Client: What is the target, and where is its site?

Consultant: It is a MarR family winged helix-turn-helix transcriptional regulator from Burkholderia, possibly just one domain. The site is mostly helical, with a few loop residues. All structures and binding effects here are computed, not measured.

Client: The target sequence is MPAHVHGLTSARWQVLGAIAMATEAPSIPQIADAMGITRQAVLKQINVLTGDGLVDALPNPAHKRSPLYALTPRGEAAYQAVVGQWQQHVREIAGNFSSADLDAAIRVLS

The starting minibinder, 63 residues long, is PKFSLEALSLLFQIRREARASGDQTARDLGEIIFSPFYEHGESPARLERILRELRRAIRRRAQ

This is the structural model for those sequences.
């Protein structure tokens, strides 16, 4: 079984990825809004990620009951490993996909 | 590369819509939209524009 799809489809990976890709450490409501899922679903994944040592809660000066979340060094390493798997998956689907290829794909889908 | 929460929301919405599509090409494209930006240095502003156009195209095919 190709390993490249396992991390991309799990809710855990998607939450980890949202934190990793955000320009500023997000709160649970912000992650939930971005992902289009419930805050309860995000909290469940945050608890797992925190327990695994992949994310840390940070103080939120603007809202004490709504912590911000950031990757730990272990979390960053885990994210980079999943990015590598994702890049392999992309190459298998589309080869060396470029912005010109993306523009062409948009025309086909129109 | 880092994205605003607004851009991440758009990305996740496109992936959800692509996965719900009956078109395998749309599903595949929804999974691969980051690769050009890791390998080819695309700007965040250009990425956001491309993602919005892909979302519009996916929605038209689903109608």
């Amino acid at each position: 079984m190709p390993a490249h799809v396992h991390g991309l489809t799990s809710a855990r990976w998607q939450v980890l990825g949202a934190i990793a890709m955000a320009t500023e450490a997000p709160s649970i409501p912000q992650i939930a809004d971005a992902m289009g899922i419930t805050r309860q679903a995000v909290l469940k994944q945050i608890n797992v990620l925190t327990g695994d040592g992949l994310v840390d809660a940070l103080p939120n000066p603007a809202h004490k009951r709504s912590p911000l979340y950031a990757l730990t060094p272990r979390g960053e390493a885990a994210y980079q490993a999943v990015v590598g798997q994702w890049q392999q998956h992309v190459r298998e689907i589309a080869g060396n996909f470029s912005s010109a290829d993306l523009d062409a794909a948009i025309r086909v889908l129109s | 590369p880092k994205f605003s929460l607004e851009a991440l929301s758009l990305l996740f919405q496109i992936r959800r819509e692509a996965r719900a599509s009956g078109d395998q090409t749309a599903r595949d494209l929804g999974e691969i939209i980051f690769s050009p930006f890791y390998e080819h240095g695309e700007s965040p502003a250009r990425l956001e524009r491309i993602l919005r156009e892909l979302r519009r195209a996916i929605r038209r095919r689903a109608q």

R60→E changes the binder's third helix, whose contacts are unknown because the starting design has no reliable pose. Is this mutant stronger or weaker?

Consultant: Neither; it is predicted to be about on par. Reversing the charge leaves the pose uncertain, and the start remains the current lead.

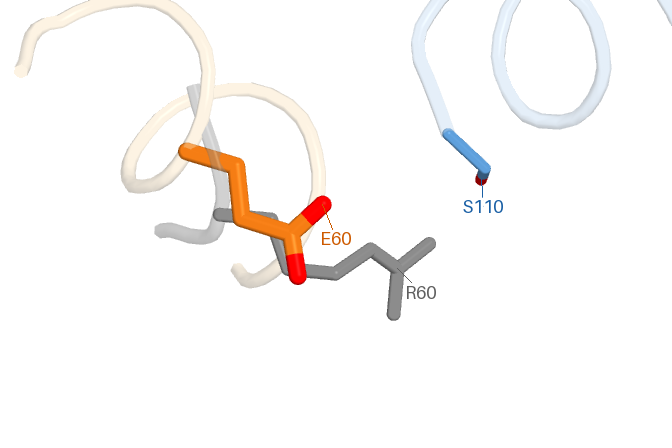
R60→E near target S110, with the old side chain gray, the new one orange and target residues blue. Dashes in these pictures mark polar contacts in a single prediction; some don't hold up in repeat predictions, and the text doesn't count them.

Client: How does L8→I, at an equally unplaced position in the first helix, affect the bound state?

Consultant: It is predicted to stabilise it, and this becomes the current lead. A credible pose emerges, with I8 against target A18, M21 and A22. Its branched shape may fit that nonpolar patch better.

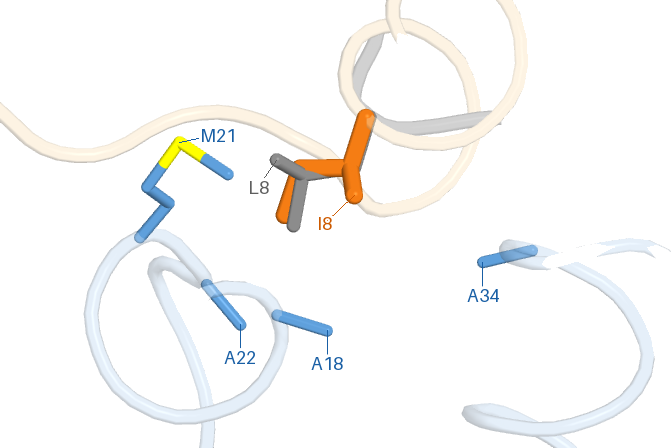
L8→I beside target A18, M21, A22 and A34.

Client: First-helix R15 hydrogen-bonds to the backbone of target L8. Which way does R15→H shift affinity?

Consultant: Neither way, in the prediction. Histidine makes no lasting contact, so the bond looks dispensable.

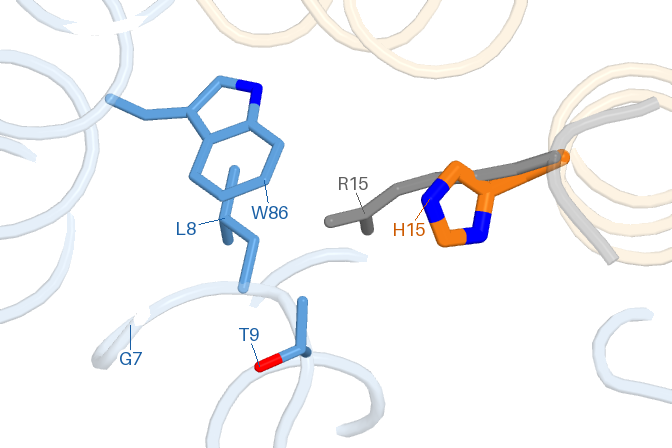
R15→H near target G7, L8, T9 and W86.

Client: Binder loop residue F3 pairs its backbone with target M21 and T23 and rests on M21. Would dropping F3→M mean missing a better binder?

Consultant: No, predicted binding declines, and the pose becomes uncertain. Flexible methionine may anchor the loop less well than a flat ring.

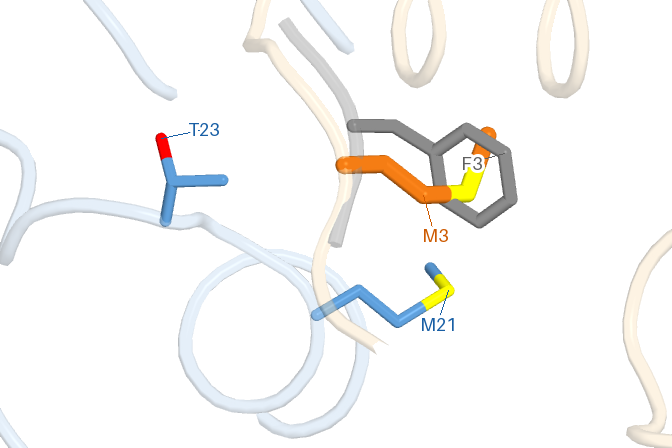
F3→M beside target M21 and T23.

Client: Second-helix I32 lies against target V90 and F97. What does I32→Q do to recognition?

Consultant: Predicted recognition suffers badly, with no dependable pose. A polar amide probably suits those greasy neighbours poorly.

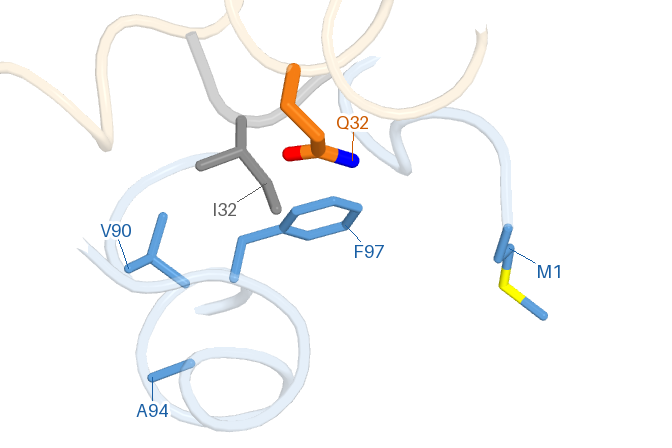
I32→Q near target V90, A94 and F97.

Client: First-helix F12 contacts target Q14, A18 and M35. Is the F12→L mutant stronger or weaker than the current lead?

Consultant: Much weaker, by prediction, and it cannot be placed reliably. Leucine is also nonpolar, so the ring's size or shape probably matters.

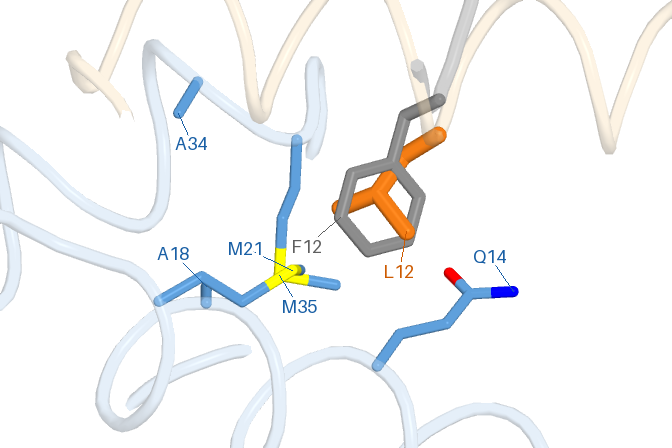
F12→L among target Q14, A18 and M35.

Client: L5, in the same helix, leans on target Q30. What is the impact of L5→A on the bound state?

Consultant: The modelled complex is destabilised and its arrangement unclear. Alanine is probably too short to cover Q30.

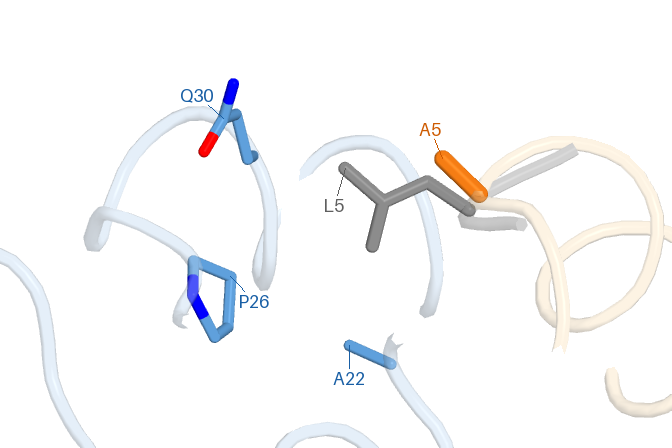
L5→A near target A22, P26 and Q30.

Client: Where does R15→I, replacing the arginine bonded to target L8's backbone, take affinity?

Consultant: It is expected to stay level. Like histidine, isoleucine holds no contact, again suggesting a tolerant position.

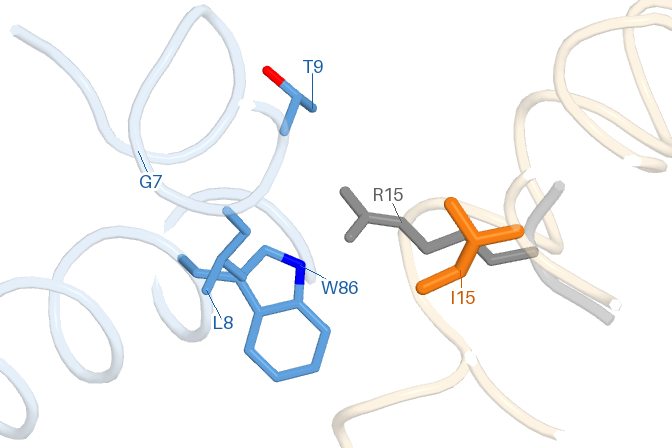
R15→I near target G7, L8, T9 and W86.

Client: I8 sits on target A18, M21 and A22, second-helix S35 grazes target W86 and V90, and loop E42 grazes target S99. Would skipping I8→L/S35→A/E42→R lose a better binder?

Consultant: No, computed binding falls and the pose is unresolved. Undoing the helpful isoleucine is a plausible cause, but the three mutations are not separated.

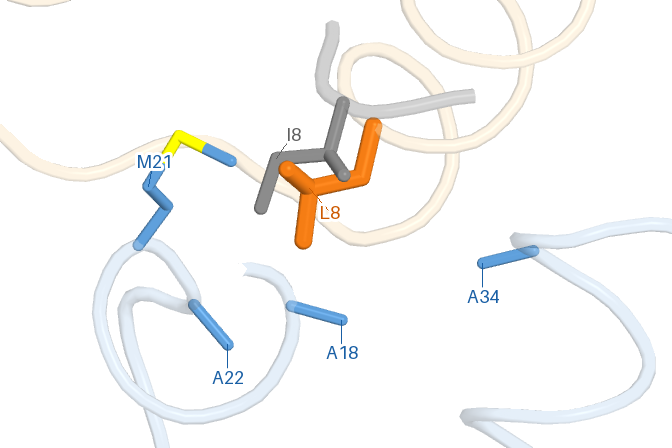
I8→L beside target A18, M21, A22 and A34.

Client: L5 touches target Q30, first-helix S9 touches target A34, and second-helix E39 has no regular partner. How does L5→V/S9→T/E39→F affect recognition?

Consultant: It is predicted to suffer, with no trustworthy pose. Valine shortens position 5, as alanine does, though either other mutation could be responsible.

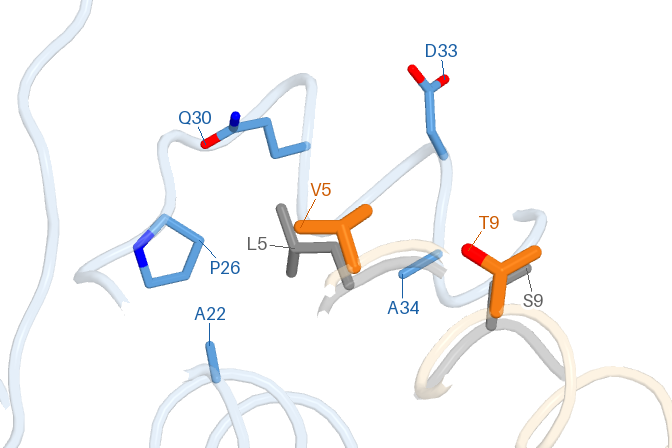
L5→V/S9→T near target Q30, D33 and A34.

Client: Binder loop residue K2 bonds to the backbone of target A20 and lies along A22 and T23. Does K2→M bind more strongly or more weakly?

Consultant: More weakly, the prediction says, and the placement becomes doubtful. Methionine keeps the long chain but lacks the amine, so lysine's hydrogen bonding may matter.

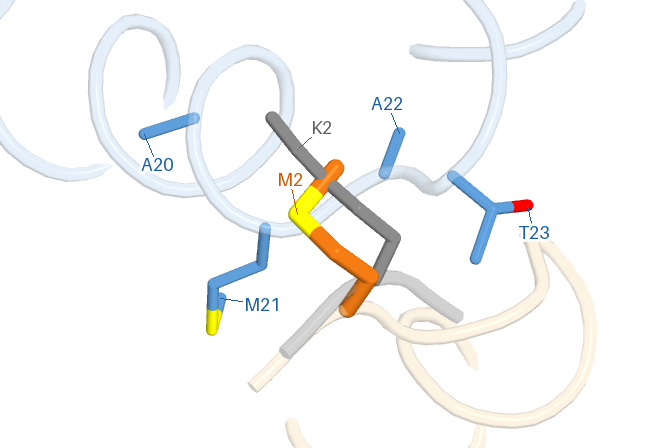
K2→M beside target A20, M21, A22 and T23.

Client: Second-helix R27 has no persistent target contact. What does R27→Y do to the bound state?

Consultant: It is greatly stabilised in the prediction, making this the current lead. Yet Y27 has no persistent contact either, while F12 loses target A18 and R15 loses its backbone bond. The contacts don't explain the gain.

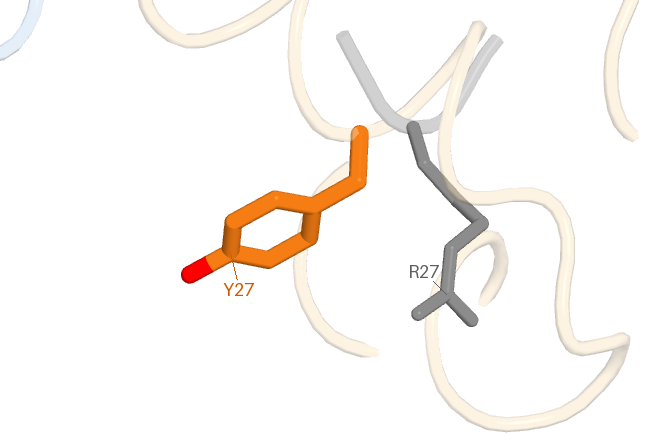
R27→Y, with no target residue close enough to draw.

Client: S35 now rests on target W86. In which direction does S35→N move affinity?

Consultant: Neither; predicted affinity holds, so it is not adopted. N35 keeps W86, adds V90 and hydrogen-bonds to target Q87, while binder F3 and Y38 gain contacts. Binder I32, I33 and E42 lose target V90, L102 and S99 respectively, perhaps cancelling the benefit.

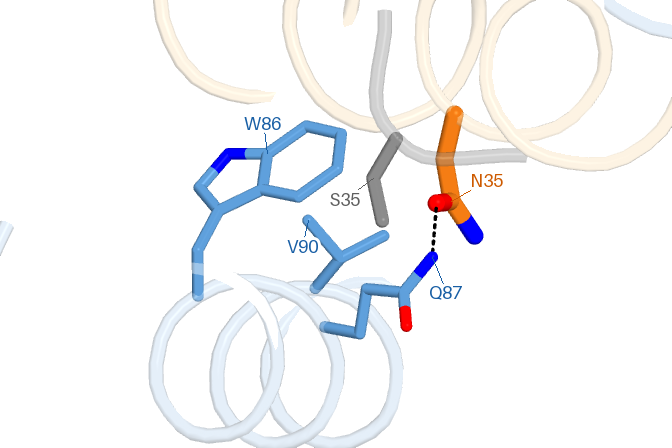
S35→N beside target W86, Q87 and V90.

Client: Third-helix R61 lies against target L109. If I leave out R61→I, do I miss a better binder?

Consultant: No, predicted binding drops sharply. I61 no longer holds L109, which binder E53 and L54 touch instead. Binder R46 loses its salt bridge to target D103, and I33 and E42 lose contacts too. Arginine may help position this part of the binder.

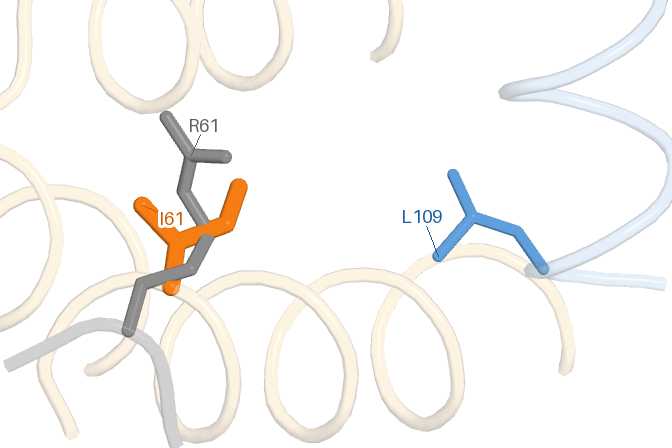
R61→I beside target L109.

Client: First-helix I14 has no stable contact, S35 rests on target W86, and third-helix A57 brushes target I106, L109 and S110. How does recognition fare with I14→V/S35→N/A57→M?

Consultant: It is predicted to improve, and all three enter the current lead. N35 again engages target W86, V90 and Q87, while V14 and M57 hold no contacts. Binder T25 and D28 gain target F97, and F3 adds a backbone hydrogen bond to T23, though the earlier I32, I33 and E42 losses recur. Since S35→N alone is neutral, one or both of the others presumably contribute.

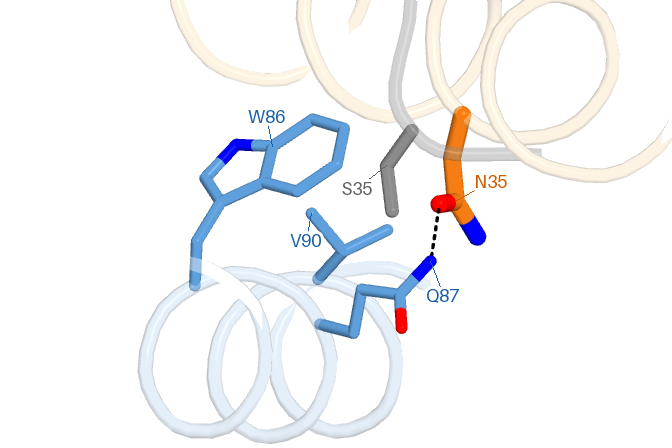
S35→N, within the triple mutant, beside target W86, Q87 and V90.

Client: F3 has its backbone pairing with target M21 and T23, its packing on M21 and that added T23 bond. Is F3→Y stronger or weaker?

Consultant: Far weaker, as computed. Tyrosine keeps the pairing and packing, losing only the added bond. Its hydroxyl may be unwelcome, but the contacts hardly explain so large a drop.

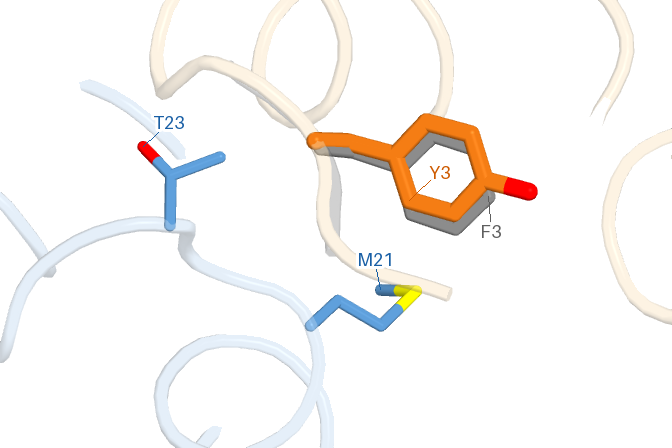
F3→Y beside target M21 and T23.

Client: Besides F3's hold on target M21 and T23, first-helix R16 bonds to target M35's backbone and second-helix T25 touches target F97. How is the bound state affected by F3→H/R16→I/T25→Y?

Consultant: It is strongly destabilised in the model, and the pose shifts. H3 only skims target M21, A22 and T23, I16 loses the bond, and Y25 keeps F97. Binder E31 gains target W86, but F34, N35 and Y38 each lose a contact. The result fits a preference for phenylalanine at position 3 without isolating it.

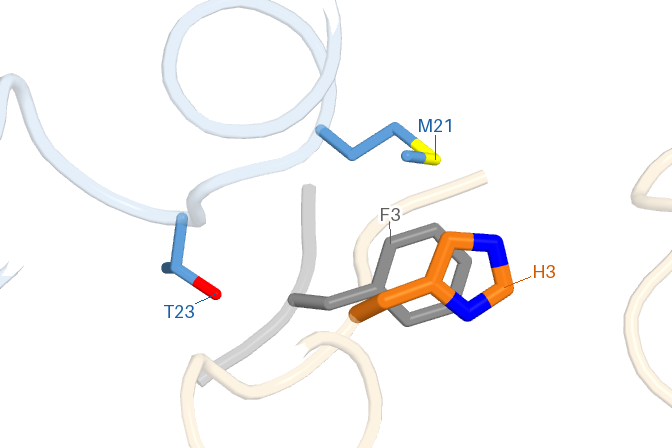
F3→H beside target M21 and T23.

Client: Second-helix P36 makes no sustained target contact. Which way does affinity go with P36→Y?

Consultant: Upward, by prediction, and this becomes the current lead. Y36 makes none either, but binder Y38 gains a hydrogen bond to target Y79, while I8 loses target A18. Removing proline may let the helix settle differently.

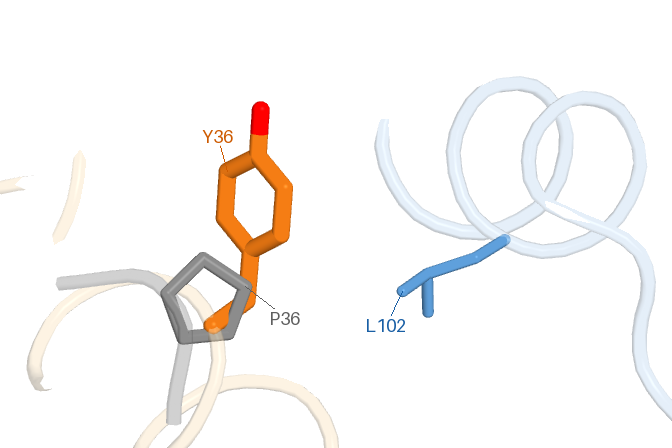
P36→Y near target L102.

Client: Third-helix L54 only just reaches target L109. Would omitting L54→I cost me a better binder?

Consultant: No, it is predicted to bind about the same and is not kept. Isoleucine loses that faint contact, which apparently contributes little.

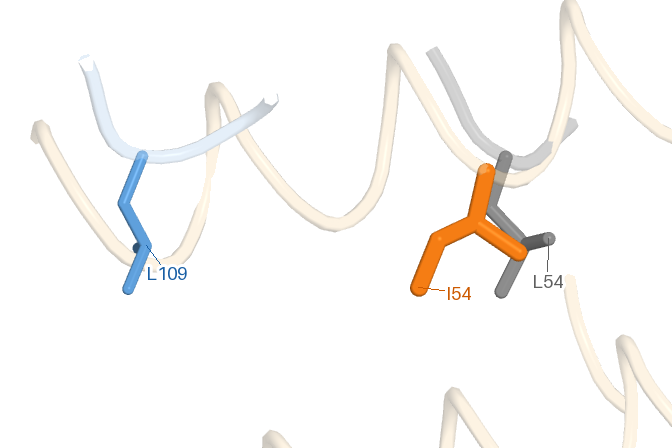
L54→I near target L109.

Client: Which design is best overall?

Consultant: The one carrying L8→I/I14→V/R27→Y/S35→N/P36→Y/A57→M. It is predicted to bind far better than the start, with a confidently modelled interface. Its sequence is PKFSLEAISLLFQVRREARASGDQTAYDLGEIIFNYFYEHGESPARLERILRELRRMIRRRAQ

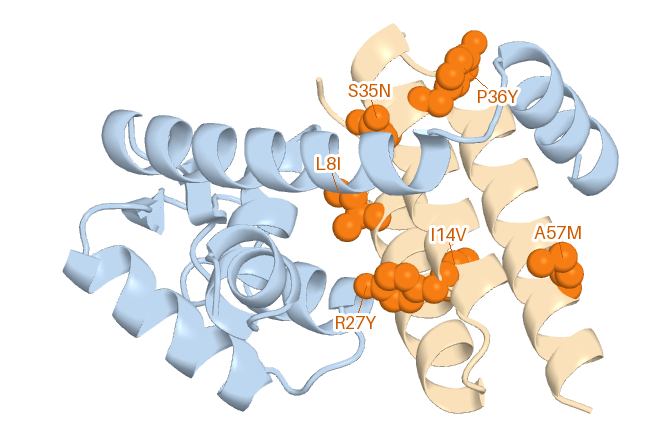
The final complex, with the target pale blue, the binder pale orange and side chains that differ from the start as orange spheres.

Client: So what does this target want from a binder?

Consultant: The predictions favor two main contact regions. The binder's opening loop and first helix cover the target between Q14 and M35. They want lysine at 2 for hydrogen bonding, phenylalanine at 3 and 12, leucine's reach at 5, and isoleucine at 8 against target M21 and A22. Binder S9 and R16 also make contact, though neither is changed alone.

The second helix wants a nonpolar residue at 32, where isoleucine ends up against target I93, A94 and L102. Binder E31, F34, N35 and Y38 surround target W86, combining packing with hydrogen bonds to W86, Q87 and Y79, although their individual value is unproven.

The predictions also favor tyrosine at 27 and 36 and arginine at 61, none of which has a steady target contact in the final model. Positions 15 and 54 tolerate the mutations tried. Avoid shrinking L5 or F12, making I32 polar, removing K2's amine, or replacing F3, even with tyrosine.